A cysteine set in a loop, just ahead of a glycine and a lysine, marks the site on this target, a phosphotyrosine protein phosphatase I domain-containing protein from Corynebacterium. The binder is a nanobody, and both chains are numbered sequentially. Every structure and outcome here is a computed prediction, untested by experiment.

Target: MNPDKPAVYFLCNSNCGKSQMAEALLRRRIGDAAEIRSAGVDPGERVNAEAAASVARAGADMSGAVPEPVDPAFAERARVVVVGSAVVEPILAESAVERWEIDEPSLRGIEGARRMDLIRDQIDARVAALAERLRR

Starting nanobody: EVQLVESGGGLVQPGGSLRLSCAASGGTIRNGIMGWFRQAPGKEREFVAAIDAVLGKTAYADSVKGRFTISADNSKNTAYLQMNSLKPEDTAVYYCAKERGYSYADWGQGTLVTVSS

Structure prediction before any mutation:
Amino acid sequence: MNPDKPAVYFLCNSNCGKSQMAEALLRRRIGDAAEIRSAGVDPGERVNAEAAASVARAGADMSGAVPEPVDPAFAERARVVVVGSAVVEPILAESAVERWEIDEPSLRGIEGARRMDLIRDQIDARVAALAERLRR
Amino acid sequence: EVQLVESGGGLVQPGGSLRLSCAASGGTIRNGIMGWFRQAPGKEREFVAAIDAVLGKTAYADSVKGRFTISADNSKNTAYLQMNSLKPEDTAVYYCAKERGYSYADWGQGTLVTVSS
């Protein structure tokens, strides 16, 4: 491990979609320039297949990922980014995280591949900005 | 795994009202989307309403918009469906469900609503 290498930790509810997408999209953009992980506050059993297909259409890969619970040791040393509305307390203080608000298309009646692409596009815009900040 | 228990169903005349409750245990309603679905005899289960309990954002099927209101009480870990101006076509078993991993994975056992003269 390179001690000067930044660490980024993406969190969401289940770690089946949004935080996995963020991890995959950031890794595509910056590779090994950062230590990148993701987790869920209430992890699911497997990554969402439509989410995985969506990031694949954008050239990223999350197909081999497995949802995991939050690792407090990594969270202490990483830039923690909550992707969406996940409640992180009491595991982490809300003041200790950066929060990305992500619109949920299913609440507007949009499902399937389009739902996931709209989520992915919002996340990728935030990831691009983060990648620029990490390069400085 | 979240356990969901619906209550509040019953027999009501057309134009009447009922409030359904969905009490959750073994997990919080704040981590995901809560939904209500219904299934009439001989028909497919259909979406009724959904809520993100943290943001308060809601969605409704067109057939119930303006008549039904979904809400959540995070302190009681309970979701609600207020059903007003009920019609015979609203007769169904109503299920609450919790989304996990972008699919509705946890389901209640259902509560029967009958709208009949």
């Amino acid at each position: 491990m390179n001690p000067d290498k930044p660490a980024v930790y993406f969190l969401c509810n289940s770690n089946c979609g949004k935080s996995q997408m963020a991890e995959a999209l950031l890794r595509r953009r910056i590779g090994d320039a950062a230590e990148i992980r993701s987790a869920g506050v209430d992890p699911g059993e497997r990554v969402n297949a439509e989410a995985a297909a969506s990031v694949a259409r954008a050239g990223a890969d999350m197909s081999g990922a497995v949802p995991e619970p939050v690792d407090p040791a990594f969270a202490e040393r990483a830039r923690v980014v909550v992707v969406g509305s996940a409640v992180v307390e009491p595991i982490l203080a809300e003041s200790a995280v950066e929060r990305w608000e992500i619109d949920e298309p299913s609440l507007r009646g949009i499902e399937g591949a389009r739902r996931m692409d709209l989520i992915r596009d919002q996340i990728d815009a935030r990831v691009a900005a983060l990648a620029e900040r990490l390069r400085r | 795994e979240v356990q969901l228990v619906e209550s509040g169903g019953g027999l009501v005349q057309p134009g009447g009202s009922l409030r359904l409750s969905c009490a959750a245990s073994g997990g919080t309603i704040r981590n995901g989307i809560m939904g209500w679905f219904r299934q009439a005899p001989g028909k497919e289960r259909e979406f009724v309403a959904a809520i993100d309990a943290v943001l308060g954002k809601t969605a409704y099927a067109d057939s119930v918009k303006g008549r039904f209101t979904i809400s959540a009480d995070n302190s009681k870990n309970t979701a609600y469906l207020q059903m007003n101006s009920l019609k015979p076509e609203d007769t169904a078993v109503y299920y609450c469900a919790k989304e996990r991993g972008y699919s509705y994975a946890d389901w209640g056992q259902g509560t029967l609503v009958t709208v009949s003269s």

At the outset, the nanobody's CDR3 lays Y102 against the target's C16, G17, K18, N48, R115 and M116, while its E99 forms a salt bridge with R115. CDR1 and CDR2 meet the target's N13, S85, V87, E104 and L107. Each design is compared with the incumbent, the best so far. Mutations always refer to the nanobody.

## Design 1: position 59

A59L, in CDR2, is predicted to stabilize the complex. Both residues rest against the target's helical L107, but leucine probably covers more of it in this setting. Although the binder's Y102 loses touch with target C16, this design becomes the incumbent.

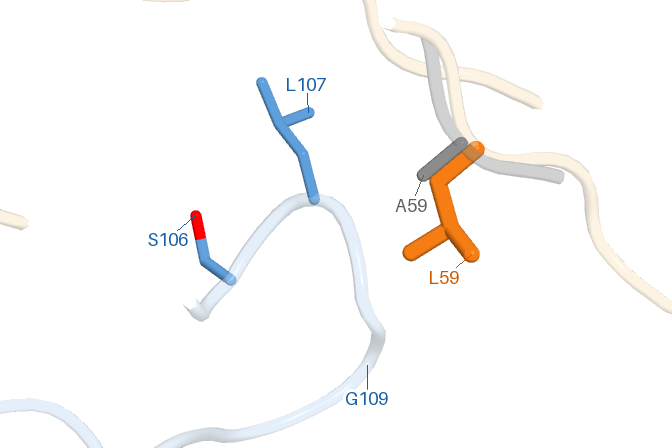
A59L beside target S106, L107 and G109, with the old side chain gray, the new one orange and target residues blue. Throughout, dashed lines are the polar contacts of just the one model drawn; the text follows the consensus of the predictions, so the two can differ.

## Design 2: positions 32, 59 and 99

G32D, L59R and E99Y, one in each CDR, are together expected to hurt badly. No reliable binding arrangement emerges. The mutations put charges near the target's N13 and L107 and remove the salt bridge to its R115; any could be responsible.

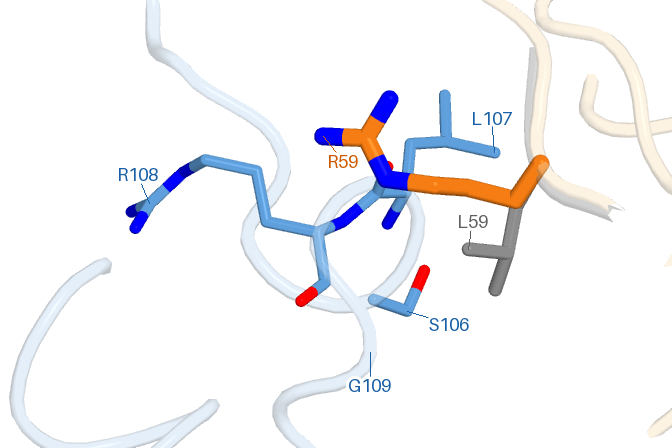
L59R overlaid on the incumbent's pose, near target L107 and R108.

## Design 3: position 100

R100P, in CDR3, is computed to be strongly unfavorable. The arginine has no lasting contact with the target, yet the variant cannot be placed with confidence. Proline restricts the backbone and may distort the loop that carries the binder's E99 and Y102.

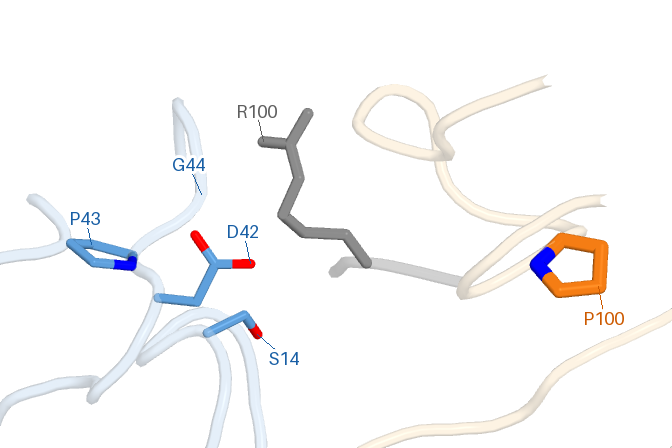
R100P overlaid on the incumbent's pose, near target S14, D42 and P43.

## Design 4: position 50

A50I, in CDR2, is predicted to be harmless but no improvement. Isoleucine presses on the target's L107, which alanine only grazes, and binder L59 reaches R108. However, the binder's I33 loses L107 and its Y102 stops resting on K18. The changes seem to cancel, and the incumbent stays.

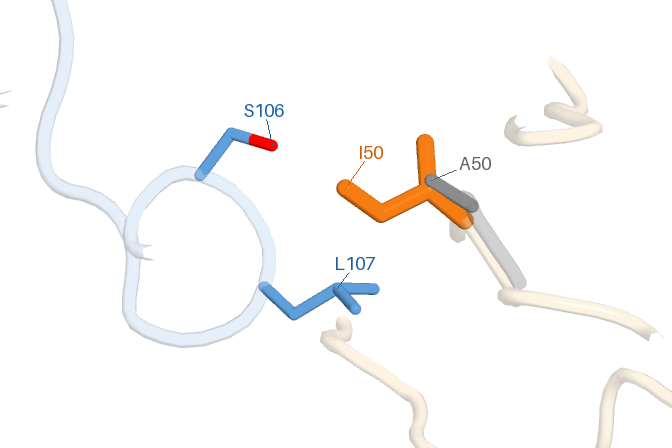
A50I beside target S106 and L107.

## Design 5: position 31

N31D, in CDR1, is expected to give a weaker binder. Aspartate keeps asparagine's contact with target N13 and its hydrogen bond to the V87 backbone, and also leans on V87. The contacts do not explain the loss, though partly burying a charge may be costly.

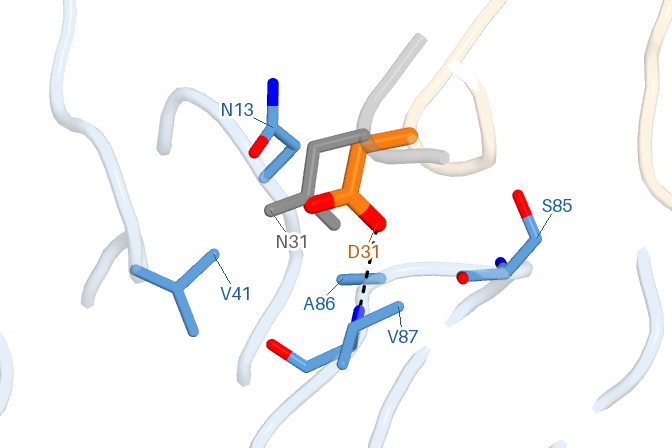
N31D among target N13, S85 and V87.

## Design 6: position 31

N31W is predicted to be harmful. Tryptophan spreads over the target's N13, V41, D42 and V87 but gives up the hydrogen bond to the V87 backbone. With aspartate also disfavored, a compact, neutral amide appears to suit this spot.

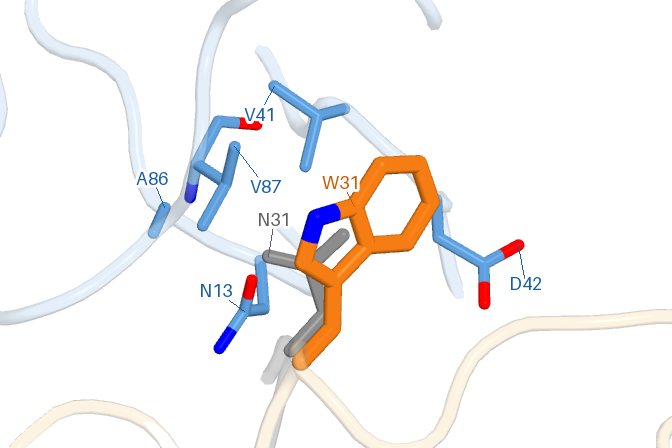
N31W among target N13, V41, D42 and V87.

## Design 7: position 102

Y102N, in CDR3, is predicted to destabilize the complex severely. The incumbent's tyrosine lies against the target's G17, K18, N48, R115 and M116 and hydrogen-bonds to the K18 backbone. Asparagine is probably too short to span this pocket, and no dependable complex results.

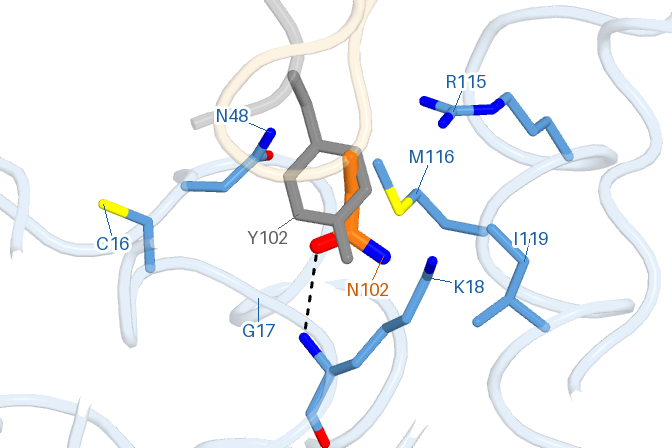
Y102N with target G17, K18, N48, R115 and M116.

## Design 8: position 100

R100W is expected to hurt. Unlike arginine, tryptophan engages the target, covering S14, D42, P43 and G44 and hydrogen-bonding to the D42 backbone. Meanwhile the binder's Y102 stops resting on K18, so the new contacts may come at the expense of how CDR3 sits.

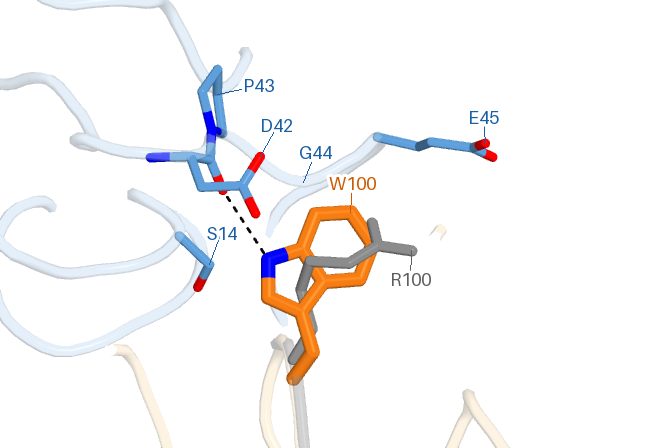
R100W against target S14, D42, P43 and G44.

## Design 9: position 101

G101Y, in CDR3, is computed to be unfavorable. The backbone hydrogen bond to target N48 survives, and the ring adds contact with S14, C16 and G44. Nothing in these contacts accounts for the setback, though the ring may be too bulky between these loops.

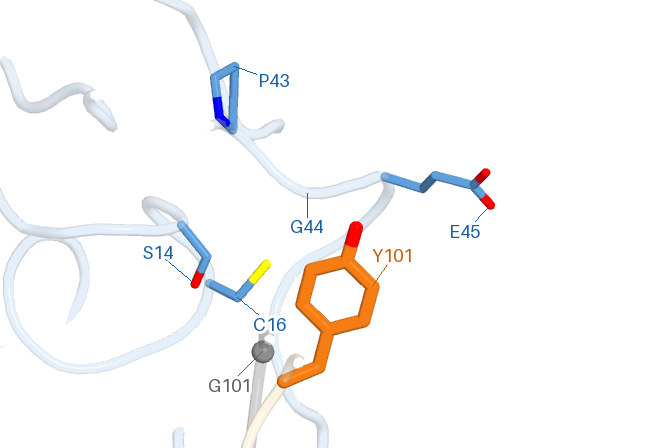
G101Y near target S14, C16 and G44.

## Design 10: position 33

I33Y, in CDR1, is expected to make a far weaker binder. Isoleucine fits against the target's E104 and L107, whereas the tyrosine variant finds no convincing placement. The space likely calls for a compact nonpolar group.

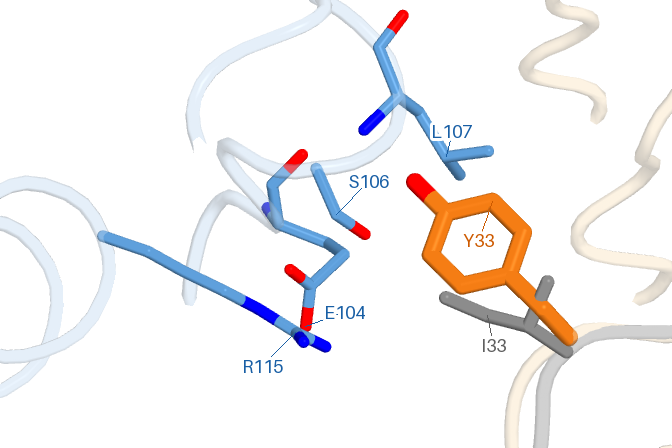
I33Y overlaid on the incumbent's pose, near target E104, L107 and R115.

## Design 11: positions 52, 59 and 102

D52L and L59A in CDR2, with Y102D in CDR3, are predicted to be very harmful. The modelled interface becomes unreliable. Binder D52 only brushes the target's S85 and L107, so losing the tyrosine is the likelier cause, given design 7, but the effects cannot be separated.

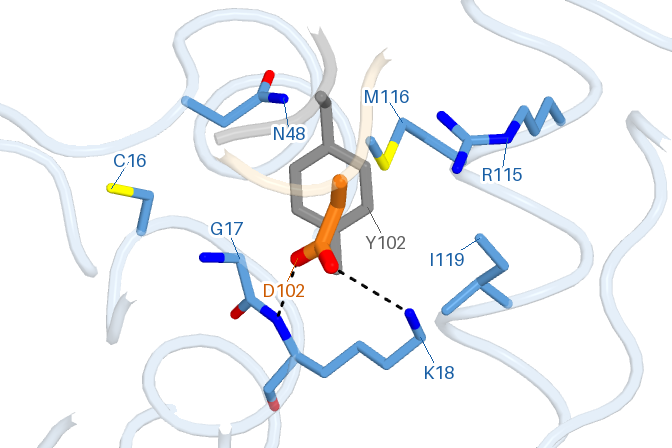
Y102D with target G17, K18, N48, R115 and M116.

## Design 12: position 55

L55I, in CDR2, is expected to help. Leucine makes no consistent contact, and isoleucine just grazes the target's S85. So faint a touch hardly explains the gain; branching near the backbone may steady the loop. This design is the new incumbent.

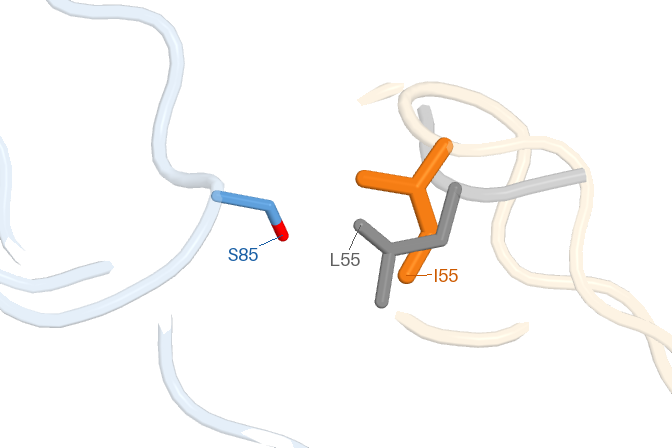
L55I near target S85.

## Design 13: positions 59, 101 and 105

Combining L59A in CDR2 with G101Y and A105G in CDR3 is computed to be highly unfavorable. No trustworthy arrangement is found. The design shrinks the side chain on target L107, repeats the ring from design 9 and may loosen CDR3, although binder A105 has no regular target contact. No single mutation can be blamed.

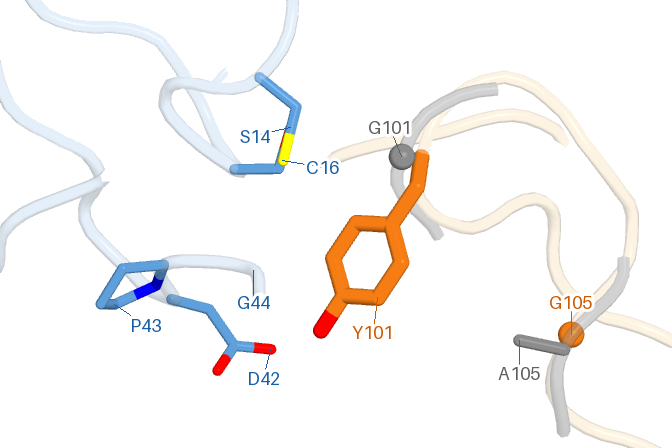
G101Y and A105G, with target S14, C16, D42 and G44.

## Design 14: position 101

G101N is expected to give a stronger binder. Asparagine keeps the backbone hydrogen bond to target N48, nestles against C16 and N48, and adds hydrogen bonds to N48 and the R46 backbone. A small amide apparently matches these polar loops as tyrosine does not. The binder's N31 also bonds to target D42, while its E99 comes near the like-charged E111. The mutation joins the incumbent.

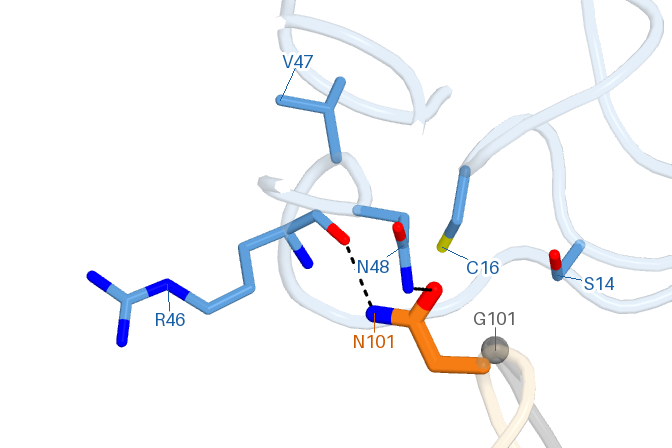
G101N among target C16, R46 and N48.

## Design 15: positions 30, 52 and 101

R30F, D52I and N101T, spread across the three CDRs, are predicted to destabilize the complex greatly. Its geometry becomes uncertain. The mutations alter side chains near the target's V87 and S85 and remove the amide that bonds to R46 and N48, but their separate costs are unknown.

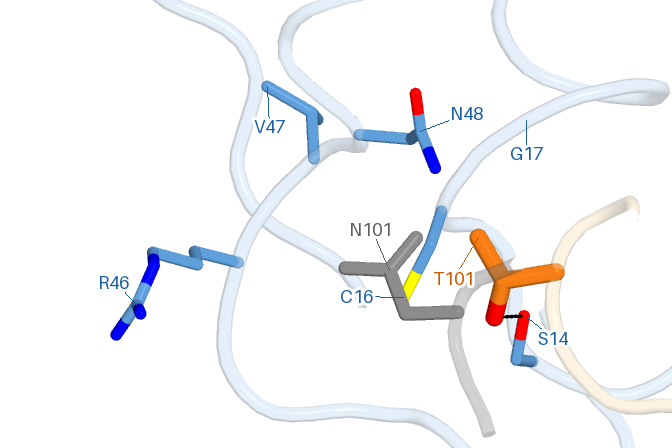
N101T with target C16, R46 and N48.

## Design 16: positions 52, 59 and 103

D52L and L59G in CDR2, with S103N in CDR3, are predicted to be helpful. Leucine, like aspartate, only skims the target's S85 and L107; glycine largely lets go of L107; and asparagine comes lightly against N48 and R115.

The larger changes lie elsewhere. The binder's framework F47 settles on target R108 and G109, and its A50 on L107, perhaps because glycine makes room. Its R30 loses V87, its I33 loses L107, and its N101 drops a hydrogen bond to N48. The credit belongs to the set, and all three mutations carry forward.

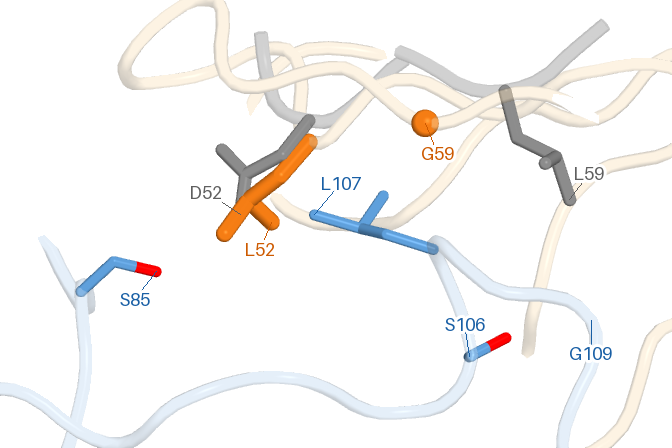
L59G and D52L near target S85, L107 and G109.

## Design 17: position 33

I33K is expected to hurt greatly. Lysine trades isoleucine's contact with target E104 for a hydrogen bond to S106 and brings a positive charge close to R115. The binder's F47 and A50 also lose their hold on L107 through G109. Repulsion plausibly contributes, and once more a longer, more polar residue fares poorly here.

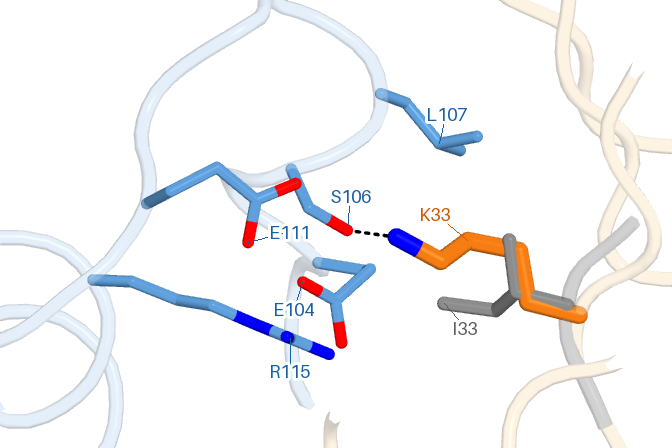
I33K among target E104, S106 and R115.

## Design 18: positions 33, 54 and 59

I33K with V54S and G59A in CDR2 is computed to be unfavorable. Lysine again sits near the target's R115, and the contacts of binder F47 and A50 again vanish. Serine hydrogen-bonds to target S85, which valine only brushes, and alanine regains L107. These two mutations together seem to soften the lysine's penalty without erasing it, and the incumbent stands.

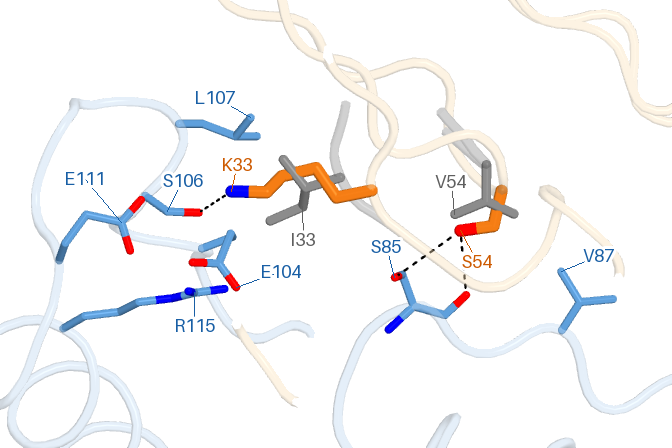
I33K and V54S, with target S85, E104, S106 and R115.

## What the target wants

The best overall is design 16, which differs from the start by D52L, L55I, A59G, G101N and S103N. It is predicted to be a far stronger binder, with a confidently modelled interface.

Final nanobody: EVQLVESGGGLVQPGGSLRLSCAASGGTIRNGIMGWFRQAPGKEREFVAAILAVIGKTGYADSVKGRFTISADNSKNTAYLQMNSLKPEDTAVYYCAKERNYNYADWGQGTLVTVSS

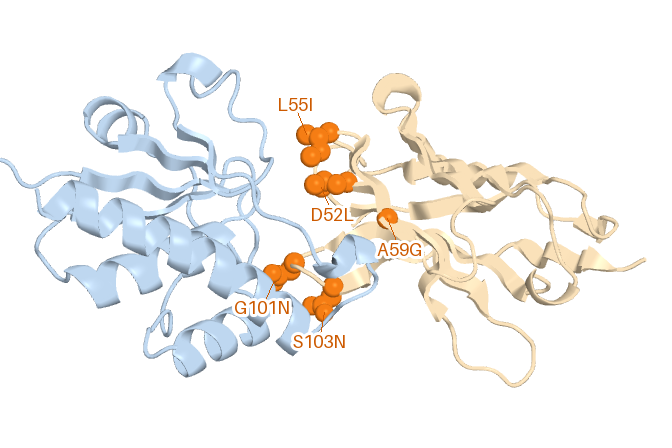
The final complex, with the target pale blue, the binder pale orange and the side chains that differ from the start as orange spheres.

The predictions favor a CDR3 with tyrosine at 102, reaching from the target's G17 and K18 to R115 and M116, and a small amide at 101 bonding to R46 and N48. The binder's E99 pairs with target R115 and its Y104 rests on E111, though neither is tested alone. In CDR1, the predictions prefer neutral asparagine at 31, bonded to target D42, and compact, nonpolar isoleucine at 33, against E104.

The target's L107 to G109 stretch appears to welcome nonpolar cover. Leucine at 59 helps on its own, while the final design has glycine there and uses F47, A50 and K57, which also forms a salt bridge with target D103. Isoleucine is favored at 55 despite its faint contact.

The predictions argue against large rings at 31, 33, 100 and 101, proline at 100, aspartate at 31, lysine at 33 near the target's R115, and a short polar residue at 102. Added contact alone is a poor guide, since several bulky variants touch more of the target and are still expected to bind more weakly.